# Nanobody design against a PilZ domain-containing protein

The target is a PilZ domain-containing protein from a gammaproteobacterium, and the binder is a nanobody (VHH).

Target sequence: MEHRYHQRKSAHGEVELWRGDDLLGRFETRDVSLEGAFVKAEAKELETYDVVTVVVHDRRGGPLHRTLAMVVHQSQEGTGLLYEAEAPDLYRCLTRDLEAA

Starting nanobody: DVQLVESGGGLVQPGGSLRLSCAYSGSISSIYYVDWYRQAPGKERELVAGIGVYKDGYADSTNYADSVKGRFTISRDSAKNTVYLQMNSLKPEDTAVYYCNAEAKEGTGLTDYWGQGTQVTVSS

Predicted structure:
Amino acid sequence: MEHRYHQRKSAHGEVELWRGDDLLGRFETRDVSLEGAFVKAEAKELETYDVVTVVVHDRRGGPLHRTLAMVVHQSQEGTGLLYEAEAPDLYRCLTRDLEAA
Amino acid sequence: DVQLVESGGGLVQPGGSLRLSCAYSGSISSIYYVDWYRQAPGKERELVAGIGVYKDGYADSTNYADSVKGRFTISRDSAKNTVYLQMNSLKPEDTAVYYCNAEAKEGTGLTDYWGQGTQVTVSS
């Protein structure tokens, strides 16, 4: 039997995308992994290979988390982002916010 | 792949102290976070304290619920594969079953593992 990679986790959290000091917008994620996210973005200023800062606010009063990411995919459905390194704190914030009953 | 065993619970008077232990085993190199949760009867399970144990150039990071900040301390002894929760100035409101949770890397995400829980009762 073929051993498969784990899929990206479906998670509908909120991220901010920044270019330098410019907020490009706030976007809902569709799915996330330790190494990236797919966001439902209509940020028409983004092109494949653009580098942005991904920012996640901990809605429960925790610290702000951020990472650099590159745009690796764009479609009418959204934008795929690849982080410069694993971002476990972003992953936790985006997936834990969806565990409320 | 990860097993957690809590210990150290018991009955204590208000103002007293307890130290809980969470011994972890199995695929321990994949563990990124160890957290303590608690659940009182009729209430939802709530985060009490957490510690990041991922070691690629990092010191361990800690966080606490507001209700325990200043009274509880989470720490790790990596040589013993154990996380501790030192609970001081205990109040009746701290009465609960305390659960250890580990989040471990599996593929491109994190998977939760839970212990069986240990009872803490704070009563006169």

The site spans a strand and loop around target L34 and a stretch from E86 into the helical residues P88, D89, Y91 and R92. The starting nanobody meets it through CDR1 and CDR3. Residues are numbered sequentially along each chain, with no antibody numbering scheme.

All structures and binding changes here come from computational modelling, not from measurement. Each design mutates the incumbent, meaning the best design so far, and is compared with it. Mutations always refer to the nanobody.

## CDR3 and CDR1 around target L34

The G109L variant is predicted to lose much of its affinity for the target. G109 in CDR3 only grazes target L34 and Y91, and the leucine variant cannot be placed reliably on the target. In this loop, glycine's small size or flexible backbone may matter more than its contacts suggest.

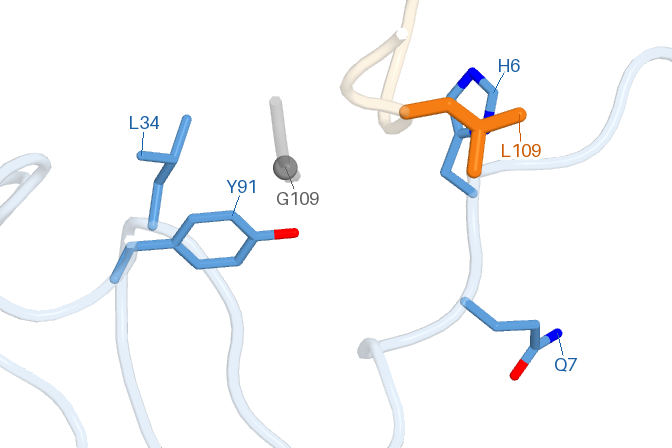
G109L laid onto the incumbent's pose near target H6, Q7, L34 and Y91, with the old side chain gray, the new one orange and target residues blue. Throughout, dashed lines are the polar contacts of just the one model drawn; the text goes by what most predictions agree on, which may be fewer bonds.

L110E leaves the nanobody's modelled hold on the target far looser. L110 in CDR3 rests against target L34 and Y91, and the glutamate variant has no dependable binding geometry. Putting a charge against this largely nonpolar patch probably costs both hydrophobic contact and favorable hydration.

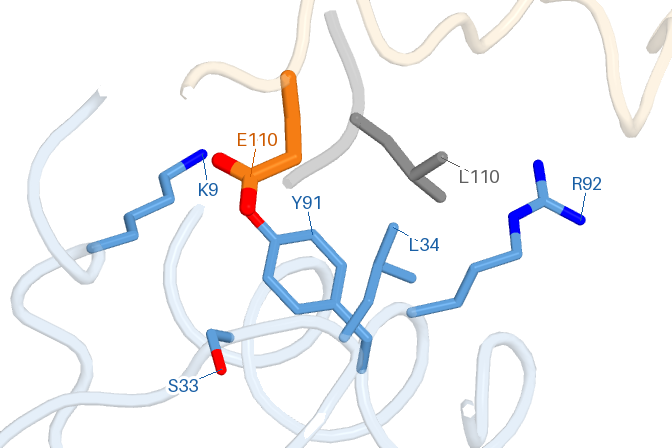
L110E laid onto the incumbent's pose beside target L34, Y91 and R92.

With Y32N, K105V and L110W together, the variant is expected to bind far less strongly than the incumbent. All three original residues lie against target L34. Y32 also touches target P88 and hydrogen-bonds to E86, K105 forms a salt bridge with that same glutamate, and L110 contacts target Y91. No clear complex emerges, and the loss cannot be assigned to any one mutation.

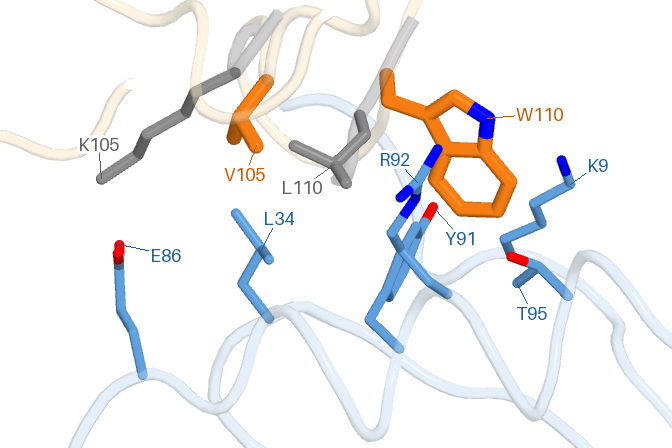
L110W and K105V laid onto the incumbent's pose near target L34, E86 and Y91.

Y32N alone: a much worse binder, by prediction. Asparagine can form hydrogen bonds, but it is probably too short to reach target E86 while covering L34 and P88 as this CDR1 tyrosine does. The variant's placement is uncertain. This mutation could by itself account for the preceding loss, so that design says little about valine at 105 or tryptophan at 110.

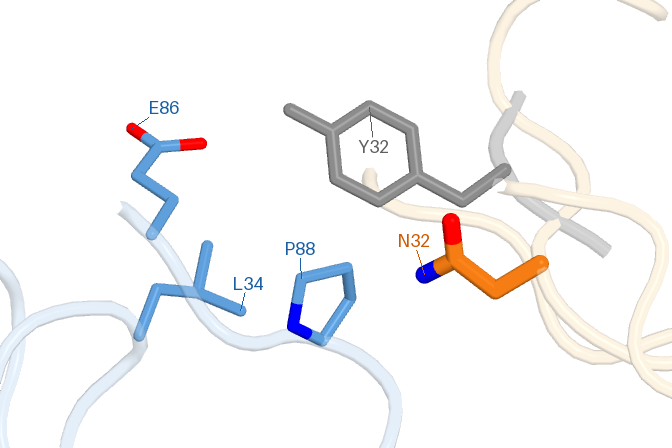
Y32N with target L34, E86 and P88.

The T108S variant is predicted to gain affinity for the target. Serine keeps the backbone-to-backbone hydrogen bond between this CDR3 position and target L34, and adds a hydrogen bond to target E35. Elsewhere, nanobody K55 picks up a salt bridge with target D89. Dropping threonine's methyl group may let the hydroxyl turn toward E35. T108S is carried forward into the new incumbent.

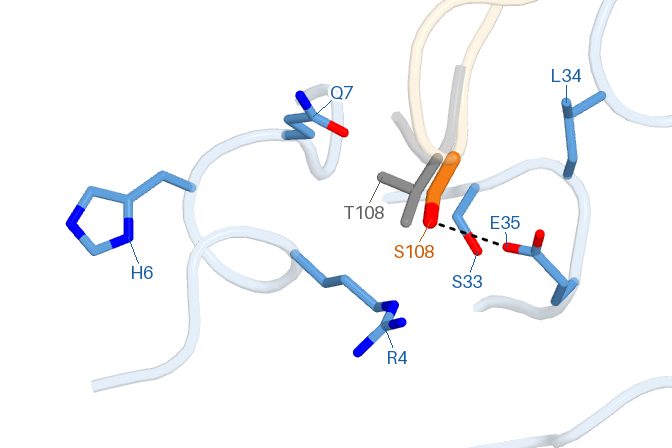
T108S with target Q7, S33, L34 and E35.

## CDR1 and CDR2 near target P88 and D89

Y33R loosens the computed grip on the target greatly. Y33 in CDR1 lies against target P88 and R92 and hydrogen-bonds to D89 and to the backbone of P88 and D89. Arginine might pair with the aspartate, but it gives up the ring and brings a positive charge next to target R92. Either could explain why the variant finds no convincing fit.

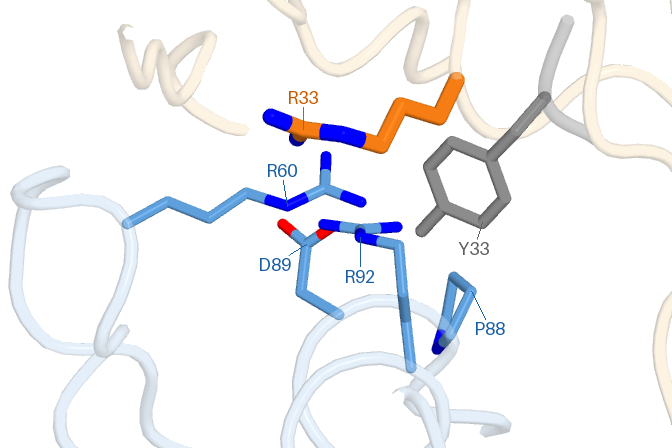
Y33R with target R60, P88, D89 and R92.

The design combining Y32I, D35E and G109S binds far less strongly than the incumbent in the model. Isoleucine cannot reproduce Y32's hydrogen bond to target E86. Glutamate keeps the charge that D35 in CDR1 offers target R92 but lengthens its reach, and serine restricts the backbone at 109. With all three changed and no trustworthy structure, their effects cannot be separated.

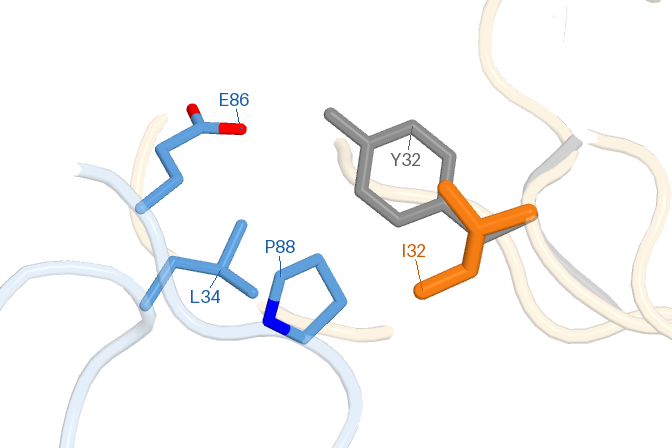
Y32I laid onto the incumbent's pose near target L34, E86 and P88.

K55Y: a worse predicted binder. In the incumbent, K55 in CDR2 forms a salt bridge with target D89, which neutral tyrosine cannot replace. The lost charge or the added bulk may be responsible, although the variant is not positioned well enough to tell. The incumbent still differs from the start only by T108S.

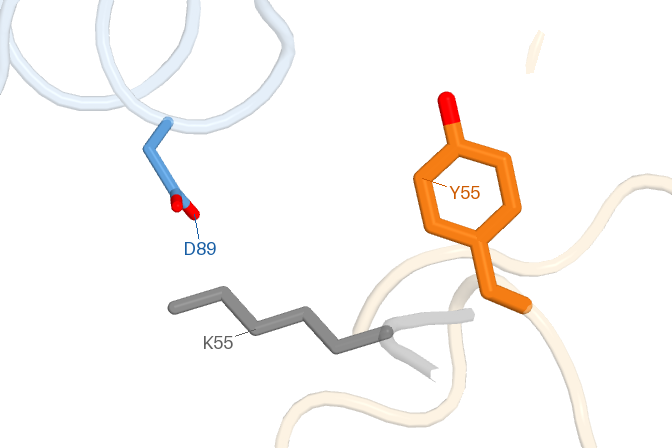
K55Y laid onto the incumbent's pose beside target D89.

## The CDR3 tip and the CDR1 contacts with target R92

The G109L variant, now made with serine at 108, is expected to gain affinity for the target. Where glycine only brushes target L34 and Y91, leucine nestles against Q7, R8, S33 and Y91. Nanobody S108 gains a hydrogen bond to the backbone of target Y5, while the salt bridge from K55 to target D89 disappears, so that bridge seems dispensable.

The same mutation fares very badly beside T108, and position 108 is the only difference between the two backgrounds. Serine may allow a loop shape that gives leucine room, so glycine itself is evidently not required. The incumbent now carries T108S and G109L.

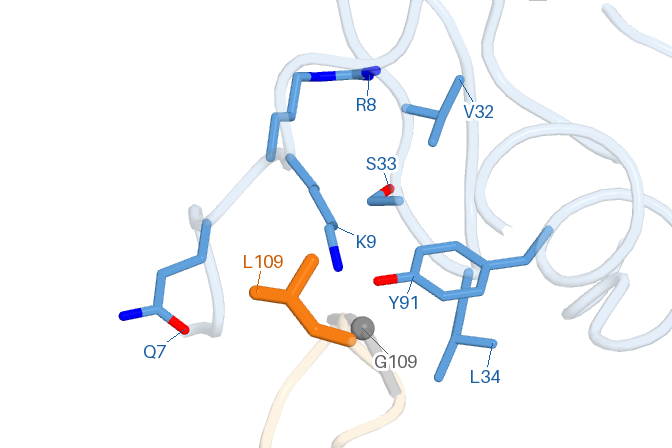
G109L with target Q7, R8, S33, L34 and Y91.

E106Y leaves the predicted hold on the target far looser. E106 in CDR3 makes only glancing contact with target Q7, yet the tyrosine variant has no well-defined bound position. The contacts do not explain this result.

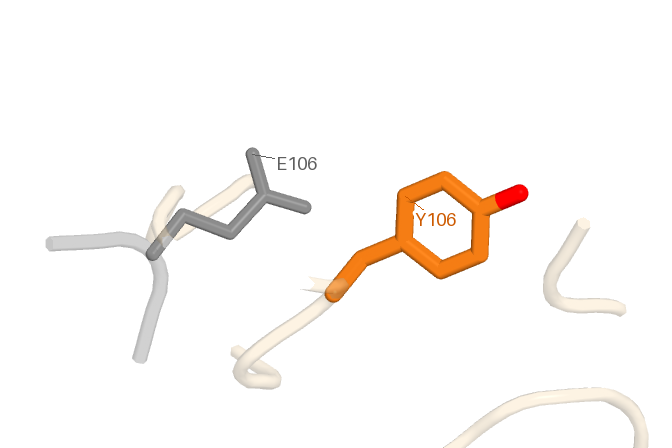
E106Y laid onto the incumbent's pose, with no target residue close enough to be drawn.

The Y33N variant is computed to bind much more weakly than the incumbent, and its orientation on the target is unresolved. Y33 covers target P88 and R92 while hydrogen-bonding to D89 and its backbone. Neither a small polar side chain nor the long, charged arginine substitutes for it, which suggests that the position needs tyrosine's combination of a flat ring and a distant hydroxyl.

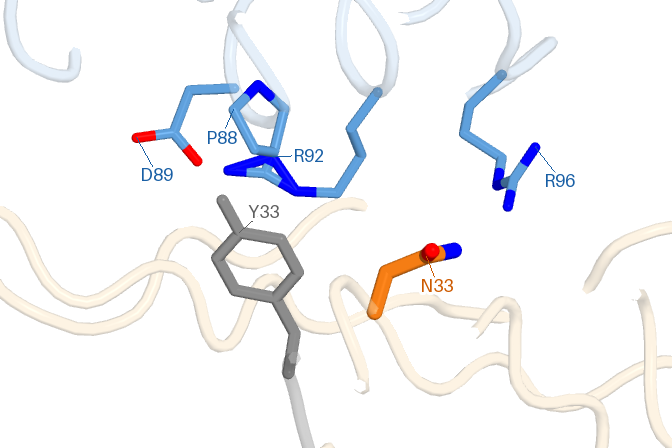
Y33N with target P88, D89, R92 and R96.

Y33R, D35S and G107K together: a far worse binder, according to the model. Besides losing the tyrosine, this design removes the charge that D35 uses for salt bridges with target R92 and R96. It also replaces G107, a CDR3 glycine that skims target Y5 and L34. No credible complex results. Y33R is already very damaging alone, so the other two mutations cannot be judged here.

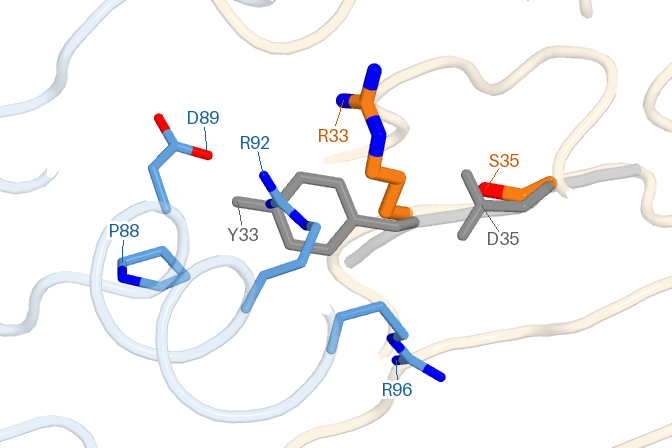
Y33R and D35S with target P88, D89, R92 and R96.

The L109F variant is predicted to lose affinity for the target. Phenylalanine still lies against target Q7, R8 and Y91, but it trades contact with S33 for K9, and nanobody S108 loses its hydrogen bond to the backbone of target Y5. The larger, rigid ring probably fits this space less well than leucine and nudges the loop. Leucine stays.

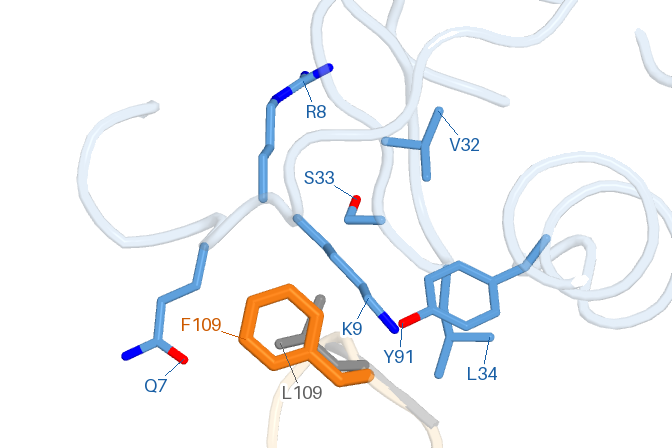
L109F with target Q7, R8, K9, S33 and Y91.

## CDR2 and the flanks of CDR3

G52A, D56R and D112S together leave the modelled hold on the target tighter. Positions 52 and 56 in CDR2 make no lasting contact with the target before or after. Position 112 in CDR3 shifts from a faint contact with target R96 to an equally faint one with E99. Elsewhere, nanobody Y32 now leans on target E86 and L110 on target R92, while S108 loses its bond to the target Y5 backbone.

The benefit appears to be indirect. Removing two aspartates and adding an arginine could suit a site with several acidic residues, or the loops may simply settle differently. No single mutation can be credited, and all three pass into the incumbent.

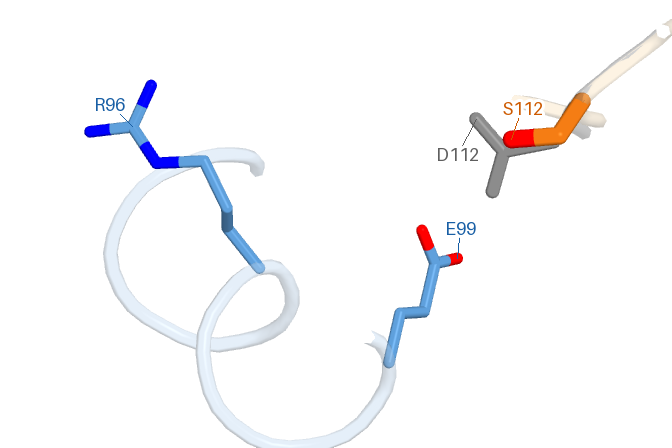
D112S with target R96 and E99.

The S108T variant is expected to bind about as strongly as the incumbent. Threonine keeps the backbone hydrogen bond with target L34, adds one with R4 and hydrogen-bonds to the backbone of Q7. It rests against target E35 instead of hydrogen-bonding to it, and nanobody Y32 no longer leans on target E86.

Serine's earlier advantage therefore depends on the background, and L109 does not strictly require it once the three latest mutations are present. The incumbent keeps S108.

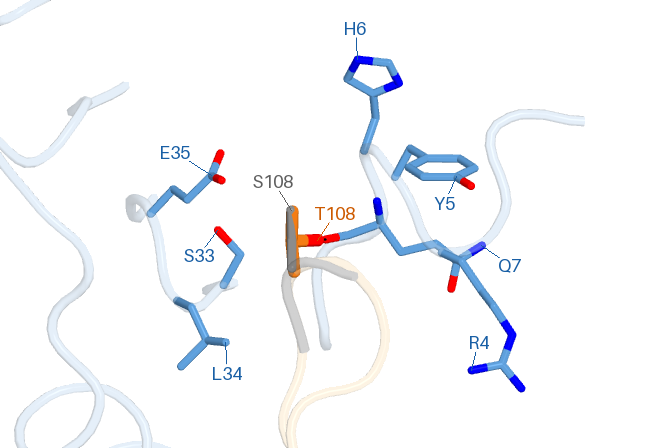
S108T with target R4, Q7, L34 and E35.

S112G: essentially no change in predicted binding. Glycine gives up serine's marginal contact with target E99, and nanobody E103 and L110 no longer press against target R92. Neither the serine side chain nor that extra packing seems to contribute much. The incumbent keeps S112.

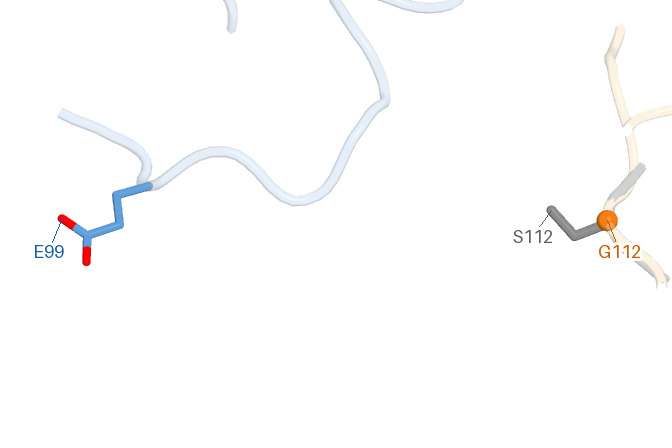
S112G beside target E99.

## The tyrosines and acids facing target E86 to R92

The variant with Y32E, Y54W and G107W is predicted to lose much of its affinity. Glutamate at 32 replaces a hydrogen-bond partner of target E86 with a like charge. Y54 in CDR2 touches target P88 and hydrogen-bonds to D89, and tryptophan lacks its hydroxyl. G107, close to target Q7 and L34, becomes very bulky. Any of these could be why the variant has no reliable bound structure.

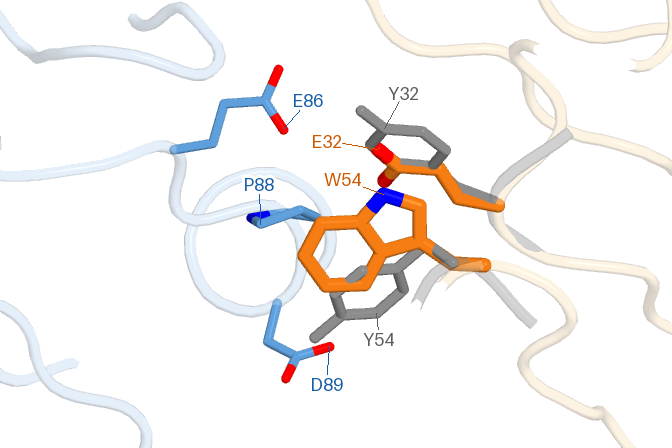
Y54W and Y32E laid onto the incumbent's pose near target E86, P88 and D89.

D35S leaves the computed hold on the target far looser. Serine is too short and lacks the charge to replace D35's salt bridge with target R92, and the variant cannot be confidently positioned. Because this mutation is made alone, it is the clearest evidence that the aspartate matters, most likely as an anchor for that arginine.

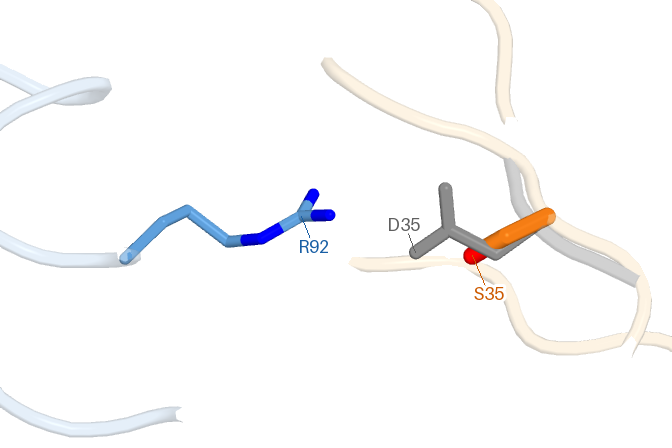
D35S laid onto the incumbent's pose beside target R92.

With D35Q, E103R and L109I, the variant is expected to bind far less strongly than the incumbent. D35 and E103 in CDR3 both form salt bridges with target R92, and this design makes one neutral and the other positive. Arginine at 103 would remove a like-charge approach to target E99 but create one to R92. Isoleucine also reshapes the side chain lying against target Q7, R8, S33 and Y91. No clear complex forms. The loss of both acids is a plausible cause, though it is not isolated.

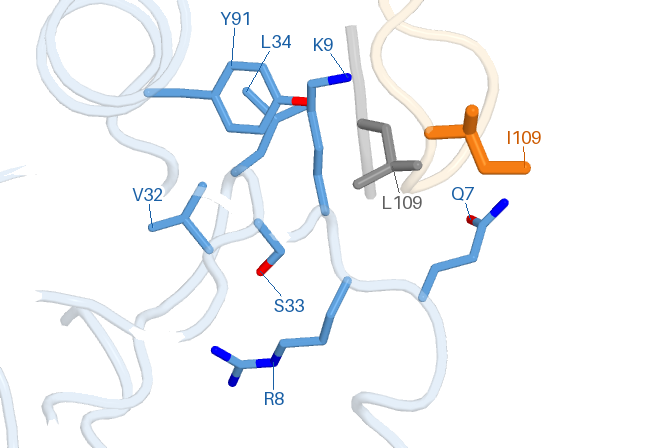
L109I laid onto the incumbent's pose near target Q7, R8, S33 and Y91.

## The resulting interface

The best design overall carries G52A, D56R, T108S, G109L and D112S. It is predicted to bind far better than the starting nanobody, with moderate confidence in the modelled interface.

Final nanobody: DVQLVESGGGLVQPGGSLRLSCAYSGSISSIYYVDWYRQAPGKERELVAGIAVYKRGYADSTNYADSVKGRFTISRDSAKNTVYLQMNSLKPEDTAVYYCNAEAKEGSLLTSYWGQGTQVTVSS

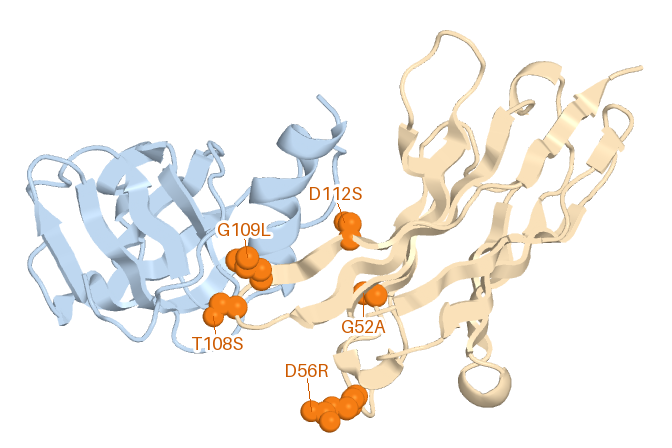
The whole final complex, with the target pale blue, the nanobody pale orange and the side chains that differ from the start shown as orange spheres.

The predictions favor keeping tyrosines at nanobody positions 32 and 33, where the rings cover target P88 and the hydroxyls reach E86 and D89. They also favor aspartate at 35, facing target R92. Nanobody E103 pairs with that arginine too, K105 with target E86, and Y54 with target D89, but these three are changed only in combinations, so their individual importance is less certain.

In CDR3, the modelled interface favors serine at 108, or threonine in the final background, with the backbone bonded to target L34. Leucine suits 109, against target Q7, R8, S33 and Y91, provided the surrounding sequence accommodates it. Position 110 appears to need a hydrophobic side chain such as leucine against target L34 and Y91, while 112 accepts serine or glycine.

The predictions argue against replacing the CDR1 tyrosines with short polar or charged residues, removing the negative charge opposite target R92, or putting an acid at 110. They also disfavor phenylalanine at 109 and tyrosine at 55 or 106.